The starting design was a 123-residue nanobody (VHH) directed at a LAGLIDADG homing endonuclease from Bacillaceae, possibly a single domain of it. All structures and binding outcomes described here were computed, not measured.

Target sequence: MTVNHSSVLSVKYFESYFKLVILSRNYDIEKAKEFVVQNFFKGNQMLYGVDTYQSFRSAYSKLLKKEK

Starting nanobody: EVQLVESGGGLVKPGGSLRLSCAASGFTVSDYVMAWFRQAPGKEREFVSAISPGGITAYADSVKGRFTISRDNAKNSLYLQMNSLRAEDTAVYYCARIDFNGGVRTIRPKAYWGQGTLVTVSS

Predicted structure:
Amino acid sequence: MTVNHSSVLSVKYFESYFKLVILSRNYDIEKAKEFVVQNFFKGNQMLYGVDTYQSFRSAYSKLLKKEK
Amino acid sequence: EVQLVESGGGLVKPGGSLRLSCAASGFTVSDYVMAWFRQAPGKEREFVSAISPGGITAYADSVKGRFTISRDNAKNSLYLQMNSLRAEDTAVYYCARIDFNGGVRTIRPKAYWGQGTLVTVSS
Repeated sequence: MTVNHSSVLSVKYFESYFKLVILSRNYDIEKAKEFVVQNFFKGNQMLYGVDTYQSFRSAYSKLLKKEK
Repeated sequence: EVQLVESGGGLVKPGGSLRLSCAASGFTVSDYVMAWFRQAPGKEREFVSAISPGGITAYADSVKGRFTISRDNAKNSLYLQMNSLRAEDTAVYYCARIDFNGGVRTIRPKAYWGQGTLVTVSS
């Protein structure tokens, strides 16, 4: 089995996930973050390991910085 | 110029199926979040489905399991397969490109809309 091949997609994956939650549910980013924790991570931030959770946090931070 | 042209709407009986198409020009469909919205008479436009550049999809609860969003990058087109149609699905359906321009603590998407295609589901 190859090592951790899904973690590269995780930042871009979670950026897309945030955007789709914001669009589909008309949430602000903070409510979208809560939604992802409850629905993707099932309330357990370590469900898919530390690297996946860090990718989620990085996506959140990147979306907060897009203000141009 | 961003242009979106919907087609495939029509009259169908409950339980029937339709496939909507959206031909896009002025941009590459796979680079953007693309979405379908609908507007029923006397109601505000509402979200139906979306697909991200990476292929992640989302659906309104009312259509989940019945509608499928897809795209064809070679034809630069977006599709909505609608099965098990119901009277409440009657609406003008709009294709949209969604641009996200977020401020601090707020992401507010901007949409580029097509002209719409009418779907009527009548018993």

Residues are numbered sequentially along each chain, without an antibody scheme. The nanobody lay against a largely helical surface. Its Val33 (CDR1) and Ser52, Ile56 and Ala58 (CDR2) gathered around target Leu20, while its Phe37 and Phe47 (framework) and Ile98 (CDR3) met target Leu23. Further along CDR3, Phe100 rested on target Lys19, Gly102 and Val104 engaged target Glu67, and Ile107 touched target Ile22, Ile29 and Leu63. Binder Asp61 formed a salt bridge with target Arg25. Each design below made one swap in the current lead, initially this nanobody, and was compared with that lead.

## Design 1: Ile56→Gly

When Ile56→Gly was put into CDR2, predicted affinity fell. Isoleucine had lain against target Tyr13 and Leu20, whereas the variant could not be placed with confidence. Removing the side chain probably sacrificed hydrophobic packing and loosened the loop. The swap was dropped.

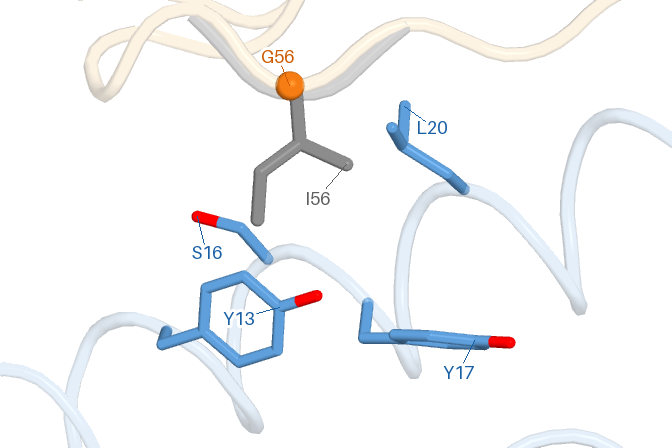
Ile56→Gly laid onto the earlier pose, with the old side chain gray, the new residue orange and target Tyr13, Ser16, Tyr17 and Leu20 blue. Each close-up shows one of several predicted models, with close polar atoms joined by dashes; a bond that most other predictions lack is treated as absent in the text.

## Design 2: Phe100→Leu

According to the prediction, Phe100→Leu in CDR3 made the binder worse at holding the target. The ring had rested on target Lys19, and no reliable pose emerged without it. A flat aromatic face may cover the lysine's hydrocarbon stem better than leucine can. Phe100 stayed.

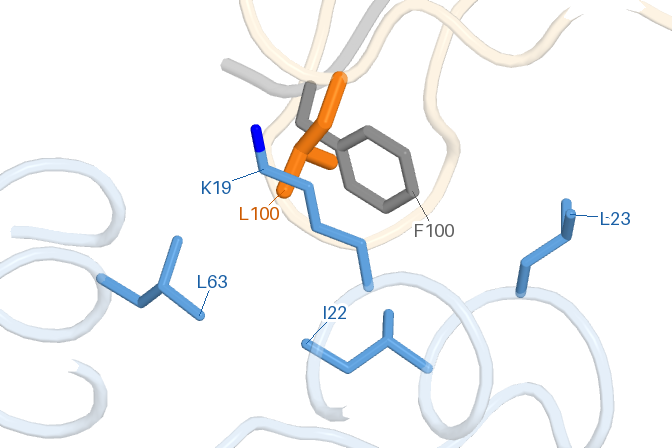
Phe100→Leu beside target Lys19, Ile22, Leu23 and Leu63.

## Design 3: Ile56→Leu

With Ile56→Leu introduced, the computed verdict for binding was improvement. Leucine kept isoleucine's contacts with target Tyr13 and Leu20 and added Met1, Ser16 and Tyr17. The two side chains are equal in size, so moving the branch one carbon outward probably improved the fit against the helix. This design became the current lead.

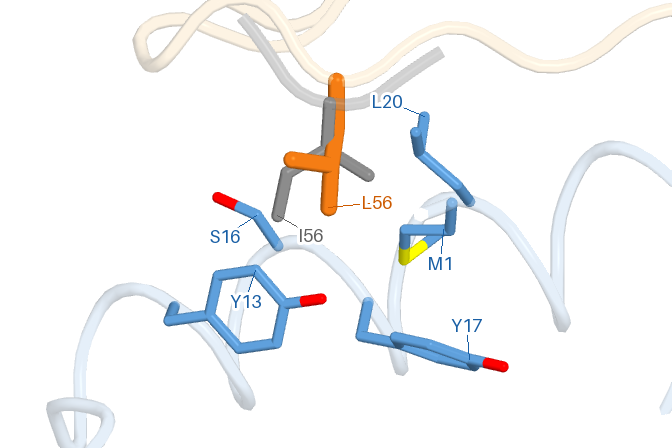
Ile56→Leu with target Met1, Tyr13, Ser16, Tyr17 and Leu20.

## Design 4: Ala35→Val

When Ala35→Val was made in CDR1, modelled affinity fell sharply. Alanine had only grazed target Leu23, and the valine variant had no dependable placement. The added methyl groups may have crowded that leucine or disturbed the nanobody's own packing. Ala35 was retained.

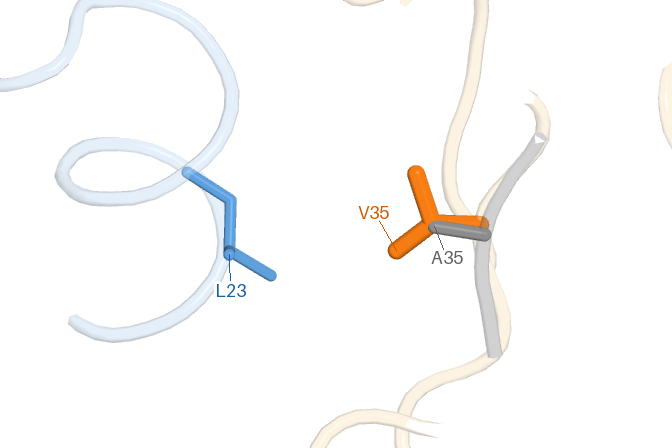
Ala35→Val near target Leu23.

## Design 5: Ser52→Tyr

The prediction was that Ser52→Tyr in CDR2 left the binder far worse at holding the target. Serine had lightly brushed target Ser16 and Leu20, and with tyrosine the binding geometry became uncertain. Light contact apparently did not mean there was room for a ring. The swap was discarded.

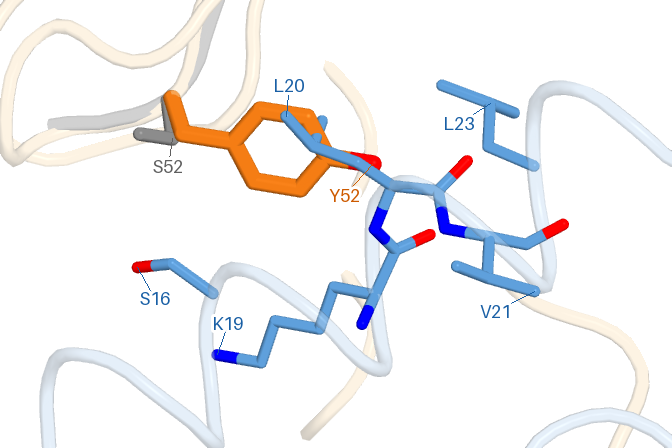
Ser52→Tyr laid onto the earlier pose, with target Ser16, Lys19, Leu20, Val21 and Leu23.

## Design 6: Leu56→Val

For Leu56→Val, the predicted verdict was impaired binding. Leucine had spanned target Met1, Tyr13, Ser16, Tyr17 and Leu20, but valine yielded no trustworthy complex. Shorter and branched next to the backbone, it probably could not reach across the same surface. Leu56 stayed.

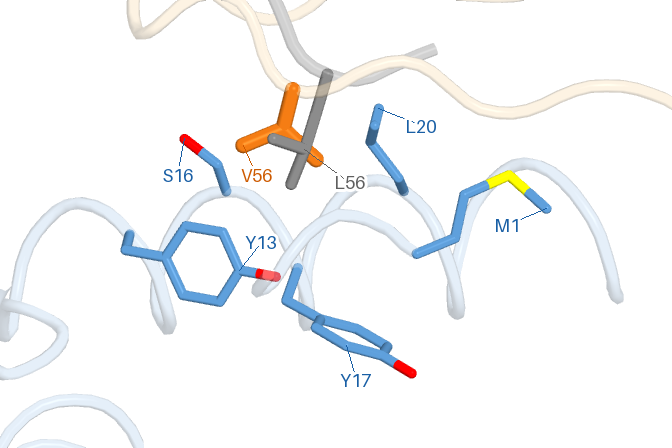
Leu56→Val with target Met1, Tyr13, Ser16, Tyr17 and Leu20.

## Design 7: Gly54→Ile

When Gly54→Ile was put into CDR2, predicted affinity rose sharply. Glycine had made no consistent contact, whereas isoleucine lay against target Lys12, Tyr13 and Ser16. It probably extended the nonpolar surface beside binder Leu56 and may also have stiffened the loop. This design, carrying Ile54 and Leu56, became the current lead.

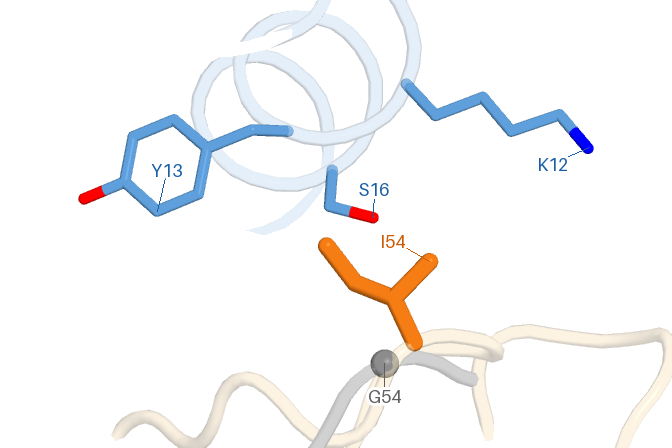
Gly54→Ile beside target Lys12, Tyr13 and Ser16.

## Design 8: Ser52→Leu

According to the prediction, Ser52→Leu made the binder much worse at holding the target. In the current lead, serine hydrogen-bonded to target Ser16 and touched Leu20. The leucine variant could not be positioned reliably. As with tyrosine, excess bulk was a likely cause, and leucine also lacks a hydroxyl for that bond. Ser52 was kept.

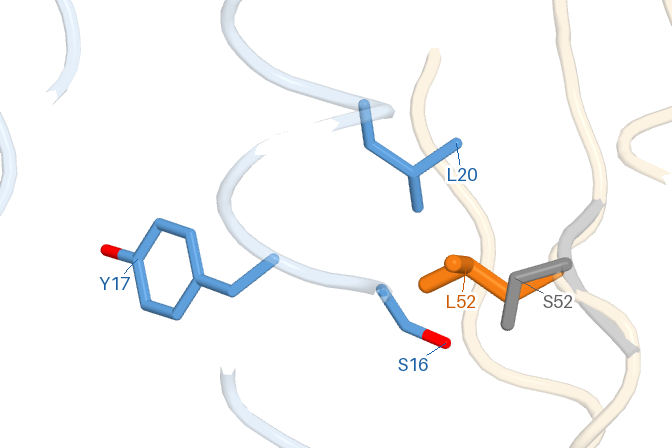
Ser52→Leu with target Ser16, Tyr17 and Leu20.

## Design 9: Ile98→Val

With Ile98→Val introduced in CDR3, the computed verdict was essentially no change in binding. Both side chains met target Leu23, suggesting that isoleucine's extra carbon contributed little there. The current lead kept Ile98.

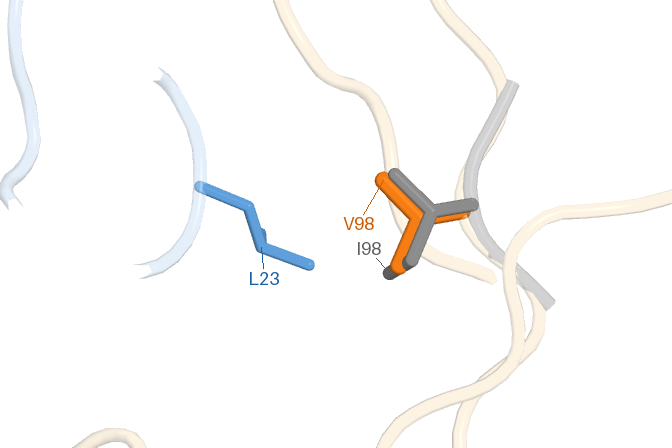
Ile98→Val beside target Leu23.

## Design 10: Ser52→Asp

When Ser52→Asp was made, expected affinity dropped steeply. Aspartate preserved both the hydrogen bond to target Ser16 and the contact with Leu20. Elsewhere, however, binder Val33, Ala58 and Phe100 lost touch with target Lys19, Leu20 and Ile22, respectively. A larger, charged group partly buried beside a leucine may have been costly enough to unsettle its surroundings. The swap was dropped.

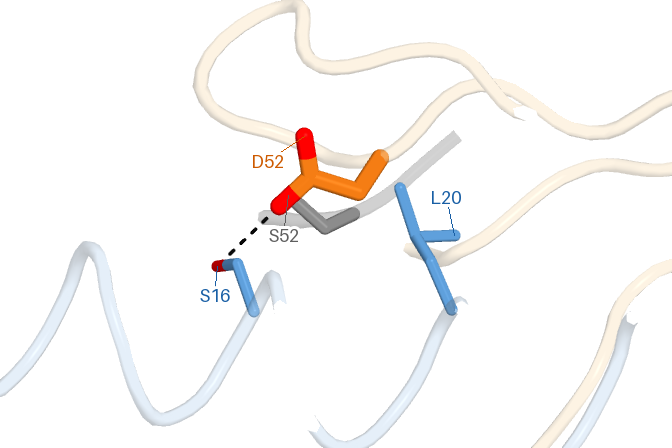
Ser52→Asp with target Ser16 and Leu20.

## Design 11: Leu56→Phe

In the prediction, Leu56→Phe weakened the binder's hold. The ring kept leucine's contacts with target Tyr13, Ser16 and Tyr17 but lost Leu20, which binder Val33 now touched. Binder Lys64 also came near target Arg25, bringing positive charges together. The ring probably fitted this surface less well, and Leu56 stayed.

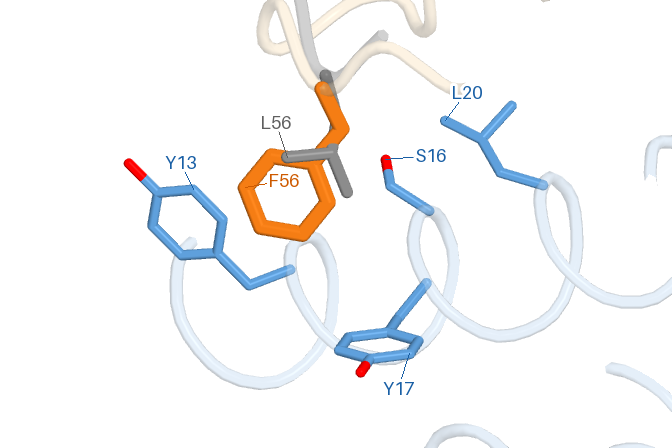
Leu56→Phe with target Tyr13, Ser16, Tyr17 and Leu20.

## Design 12: Ala58→Val

For Ala58→Val in CDR2, the modelled verdict was about the same binding. Valine retained alanine's contact with target Leu20 and reached Ser24, while binder Val33 also gained Leu20. There was apparently room for a slightly larger residue, but the extra contacts brought no clear benefit. Ala58 was retained.

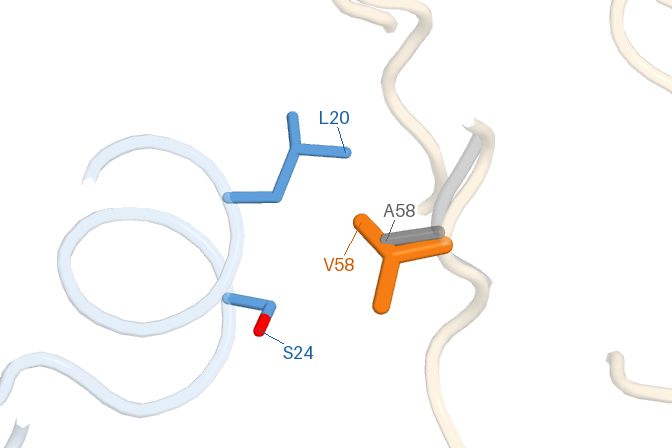
Ala58→Val beside target Leu20 and Ser24.

## Design 13: Val33→Gln

When Val33→Gln was put into CDR1, predicted affinity fell. Glutamine touched target Leu20 as well as valine's partner, Lys19. However, binder Ser52 lost its hydrogen bond to target Ser16, and binder Leu56 parted from target Ser16 and Tyr17. The longer, polar side chain may have nudged CDR2 away from the helix. Val33 stayed.

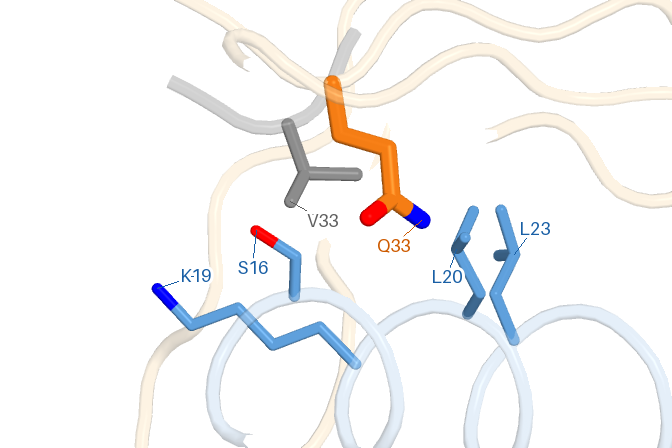
Val33→Gln with target Ser16, Lys19, Leu20 and Leu23.

## Design 14: Ile54→Val

According to the prediction, Ile54→Val left the binder about as good at holding the target. Valine kept target Lys12 but gave up Tyr13 and Ser16, while binder Val33 gained target Leu20. A smaller branched residue thus seemed sufficient, and the advantage over glycine probably did not require all of isoleucine's contacts. The current lead kept Ile54.

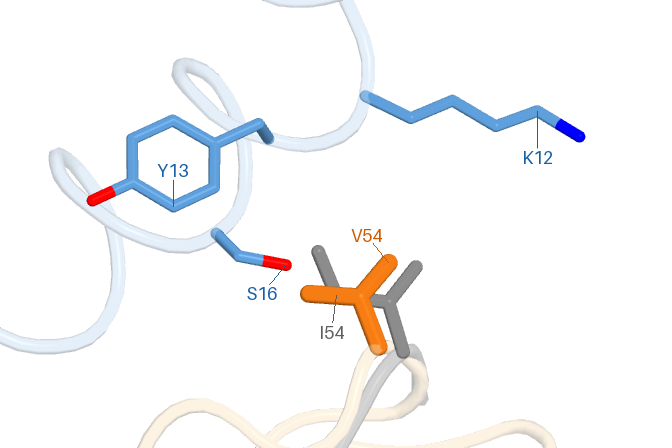
Ile54→Val beside target Lys12, Tyr13 and Ser16.

## Design 15: Gly102→Leu

With Gly102→Leu introduced in CDR3, the computed verdict was no appreciable change. Glycine had skimmed target Leu63 and Lys65, whereas leucine settled against Leu63 and Lys66. Binder Val33 and Phe100 meanwhile lost target Lys19 and Ile22, respectively, so gains and losses may have cancelled. The swap was not carried forward.

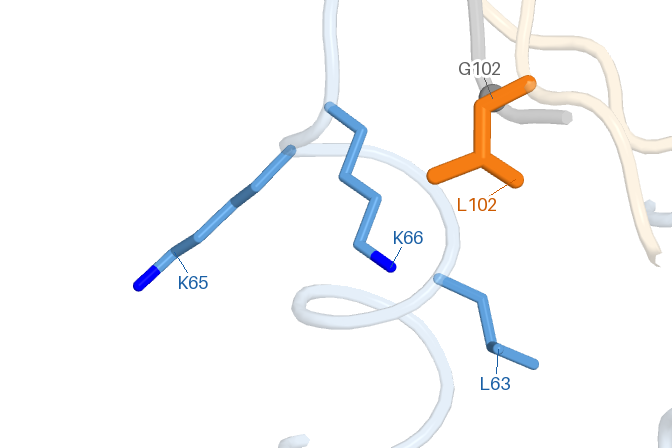
Gly102→Leu with target Leu63, Lys65 and Lys66.

## Design 16: Leu56→Trp

When Leu56→Trp was made, modelled affinity fell greatly. Of leucine's target partners, Tyr13, Ser16, Tyr17 and Leu20, tryptophan kept only Tyr13, and binder Ile107 also lost target Leu63. Together with the phenylalanine result, this suggested that the fit worsened as bulk grew beyond leucine. The swap was discarded.

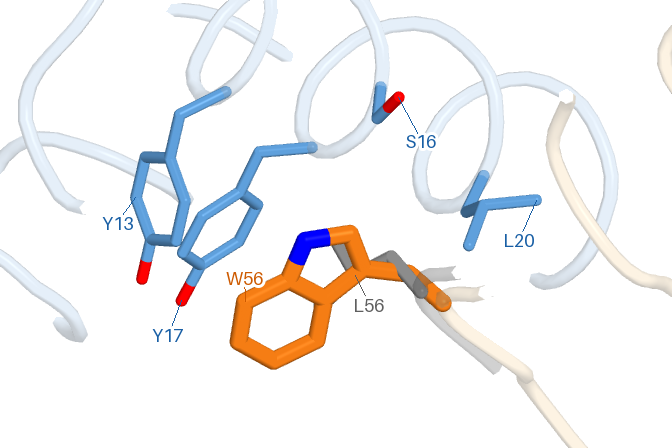
Leu56→Trp with target Tyr13, Ser16, Tyr17 and Leu20.

## Design 17: Pro109→Ser

In the prediction, Pro109→Ser in CDR3 made the binder neither clearly better nor worse at holding the target. Proline had touched target Ile22, but serine found no steady partner and the pose shifted. Binder Asn101 gained a hydrogen bond to target Lys66, and binder Val104 replaced Phe100 against target Ile22. Binder Ile107 lost target Leu63, and binder Lys64 approached the like-charged target Arg25. These changes apparently balanced, and Pro109 stayed.

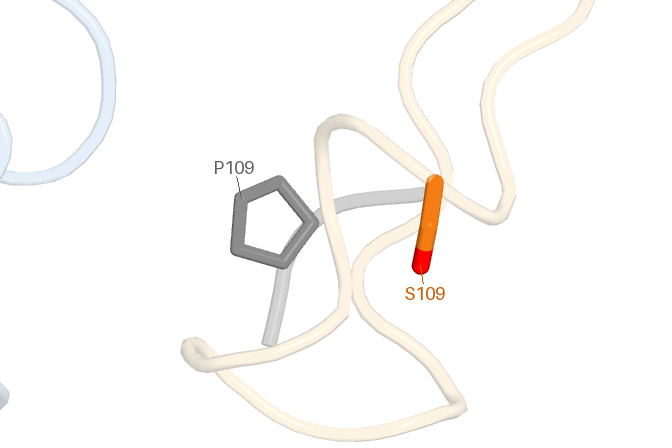
Pro109→Ser with the old binder laid onto the new pose and no target residue close enough to be drawn.

## Design 18: Ile107→Val

For Ile107→Val in CDR3, the predicted verdict was improved binding. Valine kept isoleucine's contacts with target Ile29 and Leu63 and added Ile22. Binder Arg105 gained a salt bridge to target Glu30, although binder Leu56 lost target Tyr17. The smaller side chain may have let CDR3 sit more snugly on this hydrophobic patch. This design became the current lead.

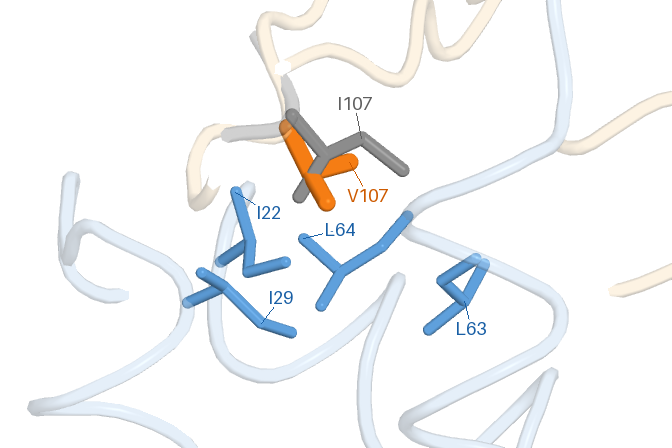
Ile107→Val with target Ile22, Ile29, Leu63 and Leu64.

## The final design and the target's preferences

Design 18 was the best overall, combining Gly54→Ile + Ile56→Leu + Ile107→Val. It was predicted to bind far better than the starting nanobody, and its interface was modelled with confidence.

Final nanobody: EVQLVESGGGLVKPGGSLRLSCAASGFTVSDYVMAWFRQAPGKEREFVSAISPIGLTAYADSVKGRFTISRDNAKNSLYLQMNSLRAEDTAVYYCARIDFNGGVRTVRPKAYWGQGTLVTVSS

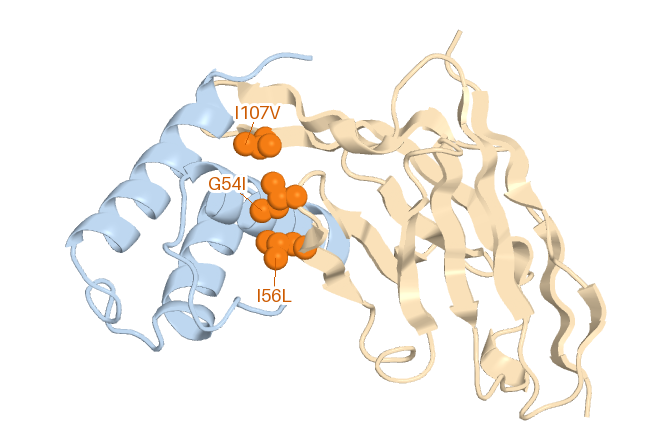
The whole final complex, with the target pale blue, the binder pale orange and the side chains that differ from the start as orange spheres.

The predictions favored a mainly hydrophobic surface fitted along the target from Lys12 to Ser24. Binder Phe37, Phe47 and Ile98 covered target Leu23, binder Ser52 and Ala58 met target Leu20, and binder Val33 and Phe100 flanked target Lys19. In CDR2, the preferred residues were isoleucine or valine at position 54, facing target Lys12, and leucine at 56, facing target Tyr13 and Ser16. Position 52 did best with serine, which is small, neutral and able to hydrogen-bond to target Ser16.

In CDR3, the predictions preferred phenylalanine to leucine at 100, and valine to isoleucine at 107, against target Ile22, Ile29 and Leu63. Polar contacts bordered this patch: backbone hydrogen bonds from binder Gly102 and Gly103 to target Lys66 and Leu64, respectively, and the salt bridge from binder Arg105 to target Glu30. Their separate contributions were not isolated.

The predictions argued against bulk or negative charge at binder position 52, glutamine at 33, valine at 35, and either smaller or aromatic residues at 56. The swaps tried at 58, 98, 102 and 109 were tolerated without benefit. Overall, predicted binding favored side chains matched in size and shape to their sites, and an added contact did not by itself make a better design.